Mutations in a minibinder against an FHA domain-containing protein

The target is an FHA domain-containing protein from Bdellovibrionota, possibly a single domain of it. The site comprises an exposed β-strand, the strands beside it and nearby loops. Nothing here is measured in a laboratory: the structures are computed, and each effect is judged from a model's assessment of the predicted interface.

Target sequence: MIFYILVNQITTLFLSMNLLTTLTFDSEIASYLYGGPSEDVFFSVTNNRRTLAIKPSQKERLSNLLIITRTRKYYFDLKYDGMNPHQFIEVKDGVINHAMKELVTTSDYQILEGASSILFINKRDGPVTVNGQKLDKTDHLSKGVPIIFEGSRILN

Starting binder, 68 residues: MSEFRFDDEENGYTFVFLGDEVADAIADTLELYEELAEEYPNEEFLEAFERNRAAIARLRERLERARR

Predicted starting complex, target first:
Amino acid sequence: MIFYILVNQITTLFLSMNLLTTLTFDSEIASYLYGGPSEDVFFSVTNNRRTLAIKPSQKERLSNLLIITRTRKYYFDLKYDGMNPHQFIEVKDGVINHAMKELVTTSDYQILEGASSILFINKRDGPVTVNGQKLDKTDHLSKGVPIIFEGSRILN
Amino acid sequence: MSEFRFDDEENGYTFVFLGDEVADAIADTLELYEELAEEYPNEEFLEAFERNRAAIARLRERLERARR
């Protein structure tokens, strides 16, 4: 799976105690900063310094993760998902442009593609779940990942 | 390659630096943090972003004291 990540983007990673999650970058990792104690999550970097392996040791108290490579800062929010964790992720840089393109419009939502992100607009009267997060009105999503609306894939 | 881990237990942060020497690896990270592009995140994630900035600032202070 490929994540196209923008400079201003915070990306959710779903982890599981049963499976390893790996992030592979186009440049070497210089450091990472985890916003919690070291016993919560196992981290390991490969010999070529391009892959970070991640595995939680518990289901709760997962926190934010900053990864600094030679070319970019990447901001992640770590969450637990025992059923559908991320497994093998290739990280690529997102492309910035100024045009917004309508991808999908239904009675329940509207999806626009921008240069740097996907804009998801909730048209329902209450909050919805999009890619594992509660969304009340409007939020930015990563380009190049599936969109899961209320448990159903609506865009690849 | 060596990994250097620093635990900020008071603030609940864990740092890991990659490099040959610890002081150089930390300085390299501080330089990269300042040089690499950054934009404001959306409002939903601002708290985590500000916590990271505070943690980096504390790390910089520790490095400066160690070099005196």

In the starting model, the binder's second strand pairs through its backbone with the target's Ala30 to Gly36 segment. Its two helices lie against a surface that includes target Leu33, Leu66, Ile68 and Tyr75. Each trial mutates the parent, meaning the best binder so far, at several positions together, so individual effects can only be inferred.

Trial 1 changes Leu32 to Val in the first helix, and Phe49 to Leu and Arg51 to Gln in the second. Computed binding goes down sharply, with no reliable pose. In the parent, Leu32 rests on target Ile68 and Arg70, Phe49 meets target Tyr75, and Arg51 hydrogen-bonds to target Gly35 and Asn64. The shorter replacements may not reach these partners.

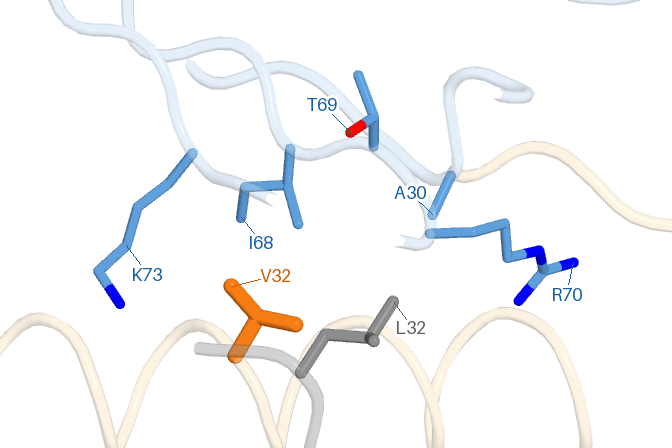
Leu32 to Val near target Ile68, Arg70 and Lys73, with the old side chain gray, the new one orange and target residues blue. Dashes in these pictures mark polar contacts in a single prediction; a bond that most other predictions lack is treated as absent in the text.

Trial 2 combines Val16 to Thr, Tyr33 to Phe and Glu39 to Arg, and comes out far behind in the prediction. Thr16 preserves the strand pairing, and Arg39 forms a salt bridge with target Asp139. However, the binder shifts, Phe33 keeps target Leu66 but loses Ile68 and Lys73, and binder Asp28 gives up its salt bridge to target Arg70.

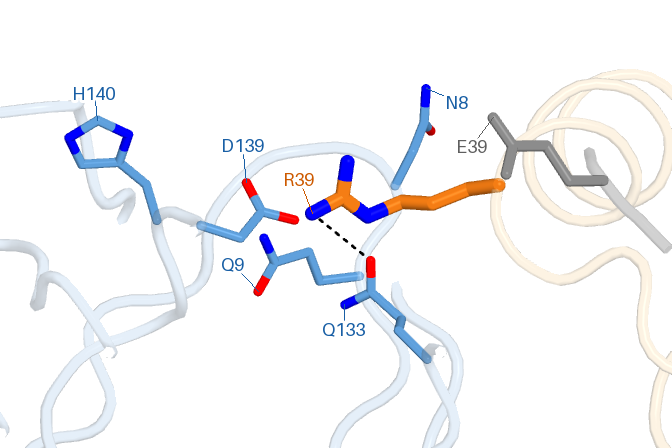
Glu39 to Arg near target Gln9, Gln133 and Asp139, with the old binder laid onto the new pose.

With Tyr13 to Leu, Asp20 to Leu and Phe45 to Gln in trial 3, computed binding goes down steeply and the model cannot place the binder with confidence. Asp20 is peripheral, but Tyr13 covers target Leu33 to Gly35, and Phe45 lies against target Ile10. Removing both rings plausibly costs nonpolar packing.

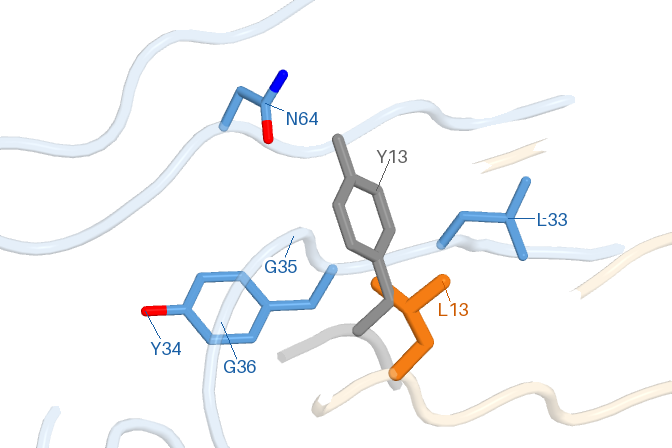
Tyr13 to Leu beside target Leu33, Tyr34 and Gly35.

Trial 4 introduces Ala25 to Gln, Leu32 to Phe and Phe45 to Tyr. It comes out ahead in the prediction and becomes the parent. Gln25 hydrogen-bonds to target Ser31, where alanine makes no lasting contact. As the binder shifts, Phe32 settles on target Leu66 and Lys73 instead of Ile68 and Arg70. Tyr45 keeps target Ile10 and adds a hydrogen bond to Asp77, which phenylalanine's ring cannot make. Any of these may contribute.

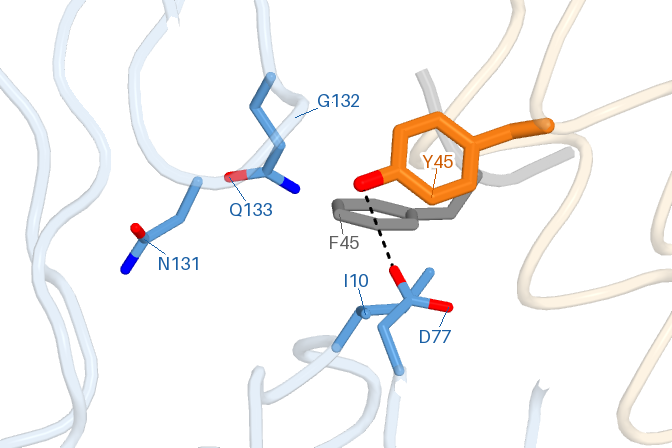
Phe45 to Tyr among target Ile10, Asp77 and Gly132.

In trial 5, Val16 to Asn, Glu35 to Phe and Ala48 to Thr send computed binding down. Asn16 still pairs with target Tyr32, although asparagine suits a strand less well than valine. Phe35 trades a hydrogen bond to target Asn8 for packing, and Thr48 stays marginal. Binder Tyr40 also loses contact with target Gln9, Gly132 and Gln133, which may matter.

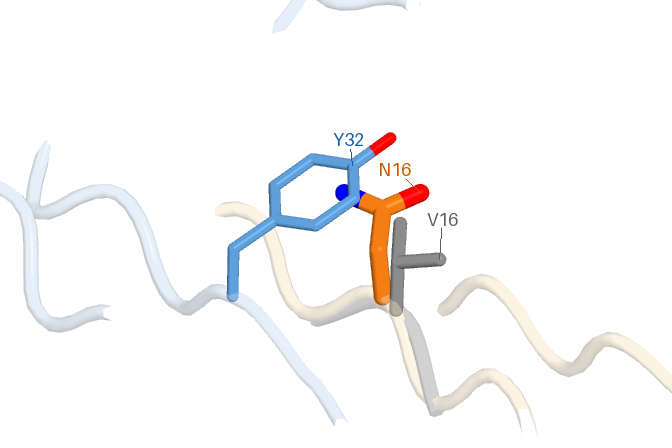
Val16 to Asn opposite target Tyr32.

Trial 6 tests Phe15 to Trp, Tyr45 to Val and Ala48 to Val. The variant lands well behind in the prediction, without a dependable pose. Tryptophan may crowd the space where Phe15 meets target Leu33, while Val45 lacks tyrosine's reach toward target Ile10 and Asp77. Ala48 only grazes the target in the parent.

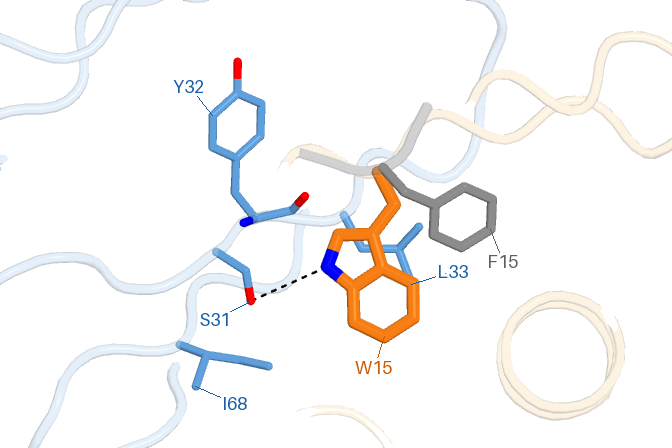
Phe15 to Trp near target Ser31, Leu33 and Ile68.

Gly12 to Asn, Asp28 to Gly and Tyr40 to Met make up trial 7, and computed binding goes down by a large margin. Asn12 keeps the backbone bond to target Gly36, but Gly28 largely loses target Lys73 and may loosen the helix. Tyr40, in the loop between the helices, spans target Gln9, Ile10, Gly132 and Gln133. Methionine retains only Gln133, suggesting that this spot suits a flat ring.

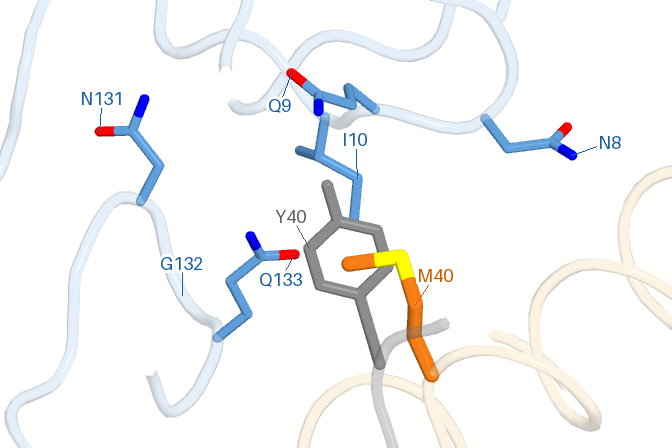
Tyr40 to Met among target Gln9, Ile10, Gly132 and Gln133.

Trial 8, with Asp7 to Thr, Gly12 to Thr and Thr14 to Leu, falls far behind in the prediction and yields no trustworthy pose. Asp7 is at the fringe of the interface. Thr14 hydrogen-bonds to the backbone of target Gly36 and Ser38, which leucine's side chain cannot do, and a branched residue at 12 may disturb the adjacent pairing.

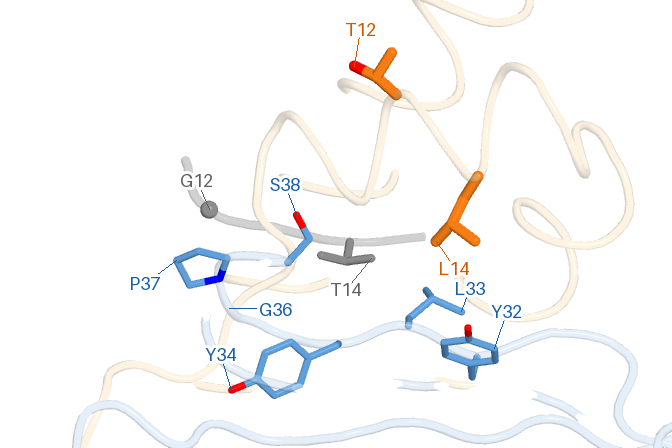
Thr14 to Leu and Gly12 to Thr near target Tyr34, Gly36 and Ser38, with the variant laid onto the parent's pose.

For Gly12 to Ile, Leu18 to Gly and Tyr45 to Phe in trial 9, computed binding goes down heavily, and no convincing complex emerges. Gly18 removes the side chain that sits against target Ile29, Ala30 and Val45 at the end of the paired strand. Phe45 lacks the hydroxyl that reaches target Asp77, but it is compatible with the starting pose, so the other mutations are likelier causes.

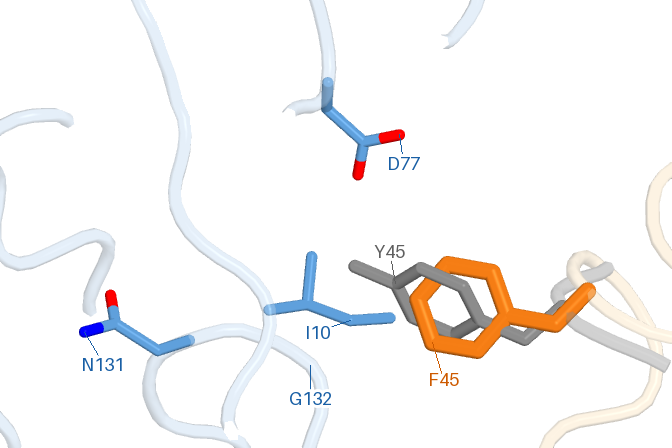
Tyr45 to Phe near target Ile10 and Asp77, with the variant laid onto the parent's pose.

Trial 10 makes Met1 to Glu, Phe32 to Met and Glu39 to Arg, and comes out behind in the prediction. Glu1 loses the packing on target Arg49, while Met32 keeps target Leu66 and Lys73. Arg39 again pairs with target Asp139, so a new salt bridge does not ensure a better predicted interface.

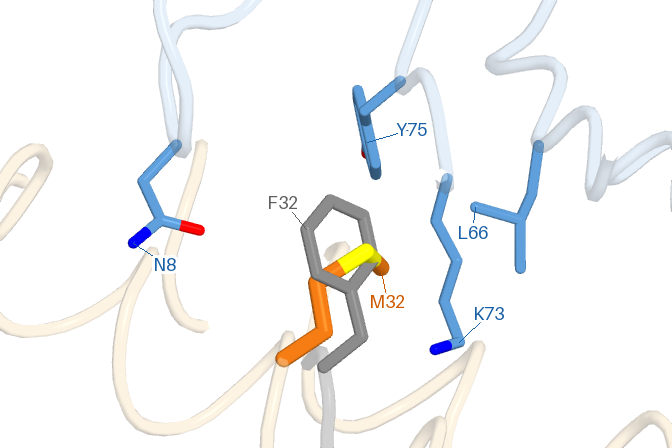
Phe32 to Met beside target Leu66, Lys73 and Tyr75.

In trial 11, the mutations are Val16 to Asn, Leu36 to Phe and Phe49 to Asp. Computed binding goes down sharply, leaving the pose uncertain. Asp49 puts a charge where a ring lies against target Ile10 and Tyr75, which is probably costly. Phe36 may also overfill leucine's place by target Asn8 and Tyr75, and Asn16 may weaken the strand.

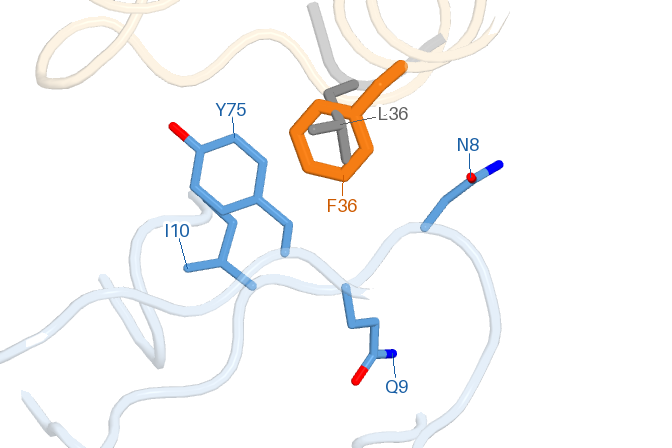
Leu36 to Phe near target Asn8, Ile10 and Tyr75.

Trial 12 applies Glu21 to Asp, Gln25 to Asn and Ile56 to Ala. Computed binding goes up, and all three are carried forward. Asp21 forms a salt bridge with target Arg70, where this parent's glutamate has no stable partner. Asn25 rests on target Ser31 without the earlier hydrogen bond. Ala56 leaves target Leu33, which binder Tyr13 and Tyr33 now contact, so the smaller residue may permit repacking.

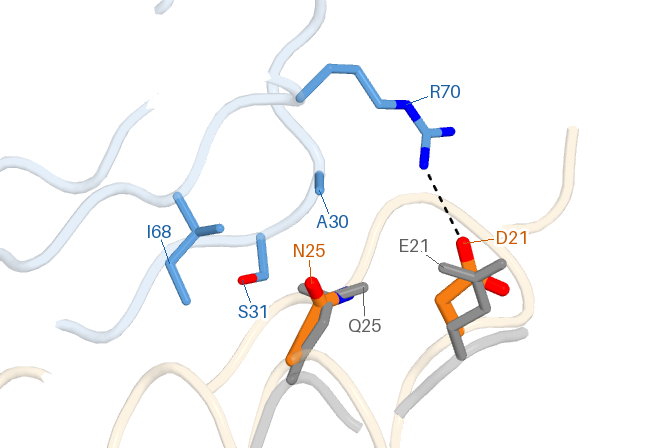
Gln25 to Asn and Glu21 to Asp near target Ser31, Ile68 and Arg70.

Tyr13 to Met, Thr14 to Ser and Asn25 to Gln put trial 13 far behind in the prediction. Met13 keeps target Leu33 and Gly35, and Gln25 restores the hydrogen bond to target Ser31. Ser14 maintains the pairing with target Tyr34 but loses the bonds to the backbone of Gly36 and Ser38, a plausible source of the decline.

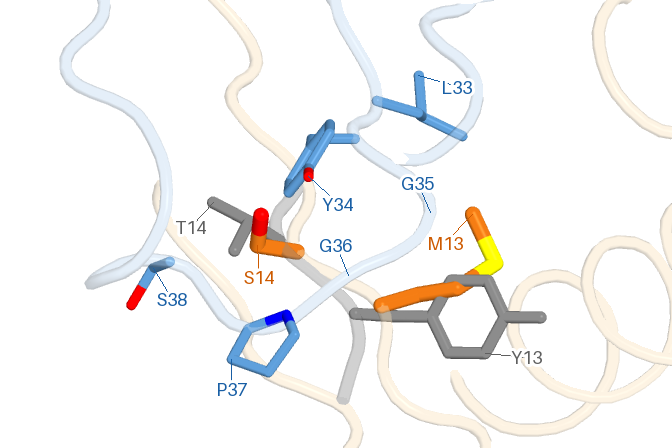
Thr14 to Ser and Tyr13 to Met along target Leu33 to Ser38.

Trial 14 joins Tyr13 to Met with Thr29 to Ala and Glu39 to Leu. This variant comes out ahead in the prediction and is the new parent. Met13 stays on target Leu33, so methionine alone is unlikely to explain the previous result. Ala29, like threonine, makes little contact but favors a helix more. Leu39 exchanges a backbone bond to target Gln133 for packing on Asn8, and binder Asn25 gains a hydrogen bond to target Ser31 and contact with Ile68.

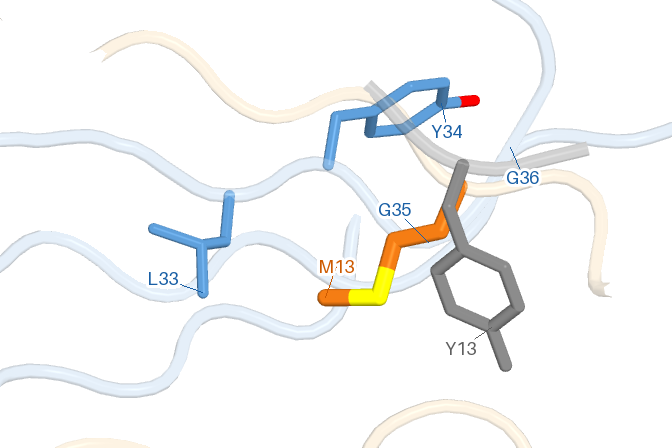
Tyr13 to Met beside target Leu33 and Gly35.

With Tyr45 to Lys, Ala48 to Gly and Asn52 to Tyr, trial 15 sees computed binding go down substantially. Lys45 retains target Ile10 but loses Gly132, and Gly48, which has no steady contact, may destabilize the second helix. Tyr52 keeps the hydrogen bond to target Asn64 and extends to Leu33, Gly35 and Leu66. Binder Met13 and Phe32 lose Leu33 and Leu66 respectively, so the new ring may displace existing packing.

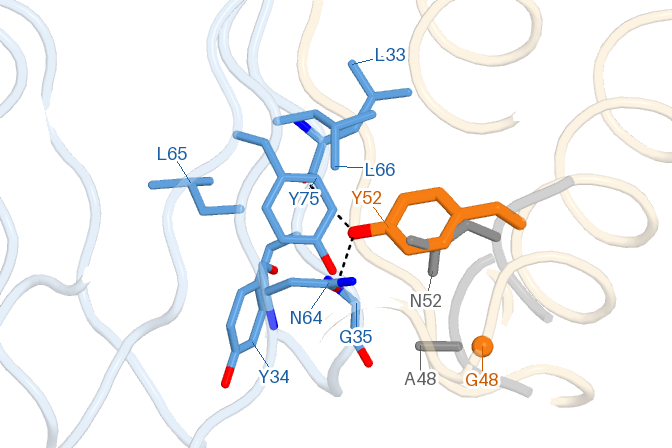
Asn52 to Tyr and Ala48 to Gly near target Leu33, Asn64, Leu66 and Tyr75.

Trial 16 changes Asp21 to Glu, Tyr33 to Phe and Leu39 to Glu, and comes out behind in the prediction. Glu21 loses the salt bridge to target Arg70, Glu39 leaves target Asn8, and binder Asn52 no longer bonds to target Asn64. Phe33 still sits on target Leu66 and Tyr75, so the contacts show no direct role for the missing hydroxyl.

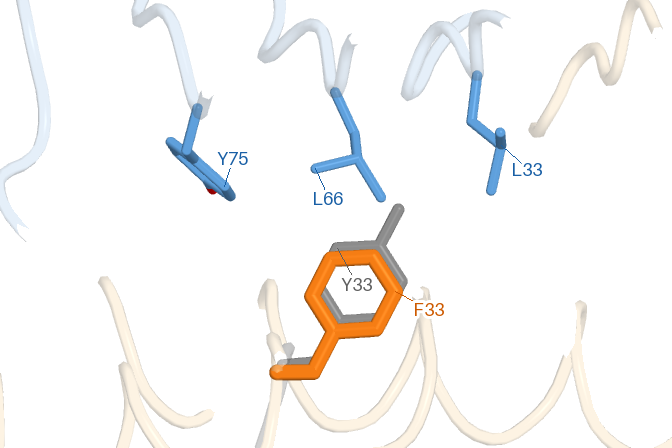
Tyr33 to Phe near target Leu33, Leu66 and Tyr75.

In trial 17, Asp21 to Glu, Tyr40 to Phe and Ala48 to Asn leave computed binding about level, and the parent is retained. This time Glu21 holds the salt bridge to target Arg70, and Asn48 remains peripheral. Phe40 preserves tyrosine's packing while losing the hydrogen bond to target Ile10, suggesting that the ring matters more than the hydroxyl.

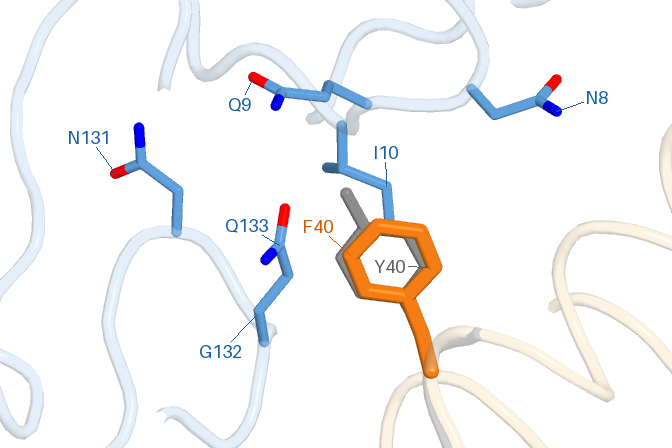
Tyr40 to Phe among target Gln9, Ile10, Gly132 and Gln133.

The best design is the trial 14 variant, which has a confident modelled interface and comes out far ahead of the start in the prediction. It differs from the start at Met13, Asp21, Asn25, Ala29, Phe32, Leu39, Tyr45 and Ala56.

Final binder: MSEFRFDDEENGMTFVFLGDDVADNIADALEFYEELAELYPNEEYLEAFERNRAAAARLRERLERARR

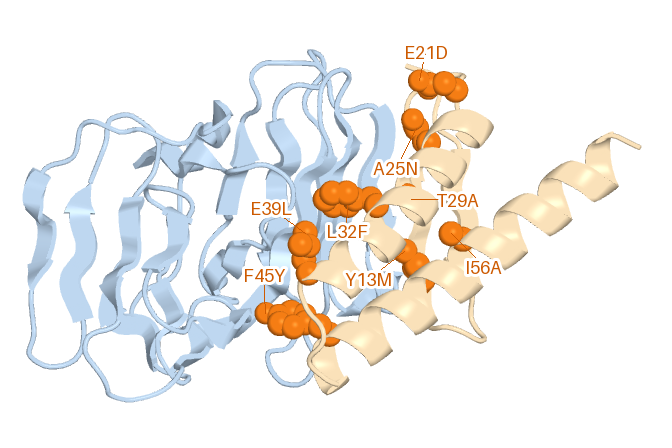
The final complex, with the target pale blue, the binder pale orange and side chains that differ from the start as orange spheres.

Overall, the predictions favor a binder strand paired with target Ala30 to Gly36, with glycine at 12, threonine at 14 and nonpolar side chains at 13, 15, 16 and 18. On the helices, they favor Phe32, Tyr33, Leu36 and Phe49 over the target surface around Leu66 and Tyr75, and aromatic rings at 40 and 45 against target Ile10 and Gly132. At the margins, the favored design has an acidic residue at 21 for target Arg70, asparagine at 25 and 52 for target Ser31 and Asn64, and leucine at 39 against target Asn8. Although no mutation is tested alone, the predictions argue against replacing Gly12 or Thr14, putting polar residues at 16, removing the rings at 40, 45 or 49, introducing glycine into the helices, or adding bulk at 15, 36 or 52.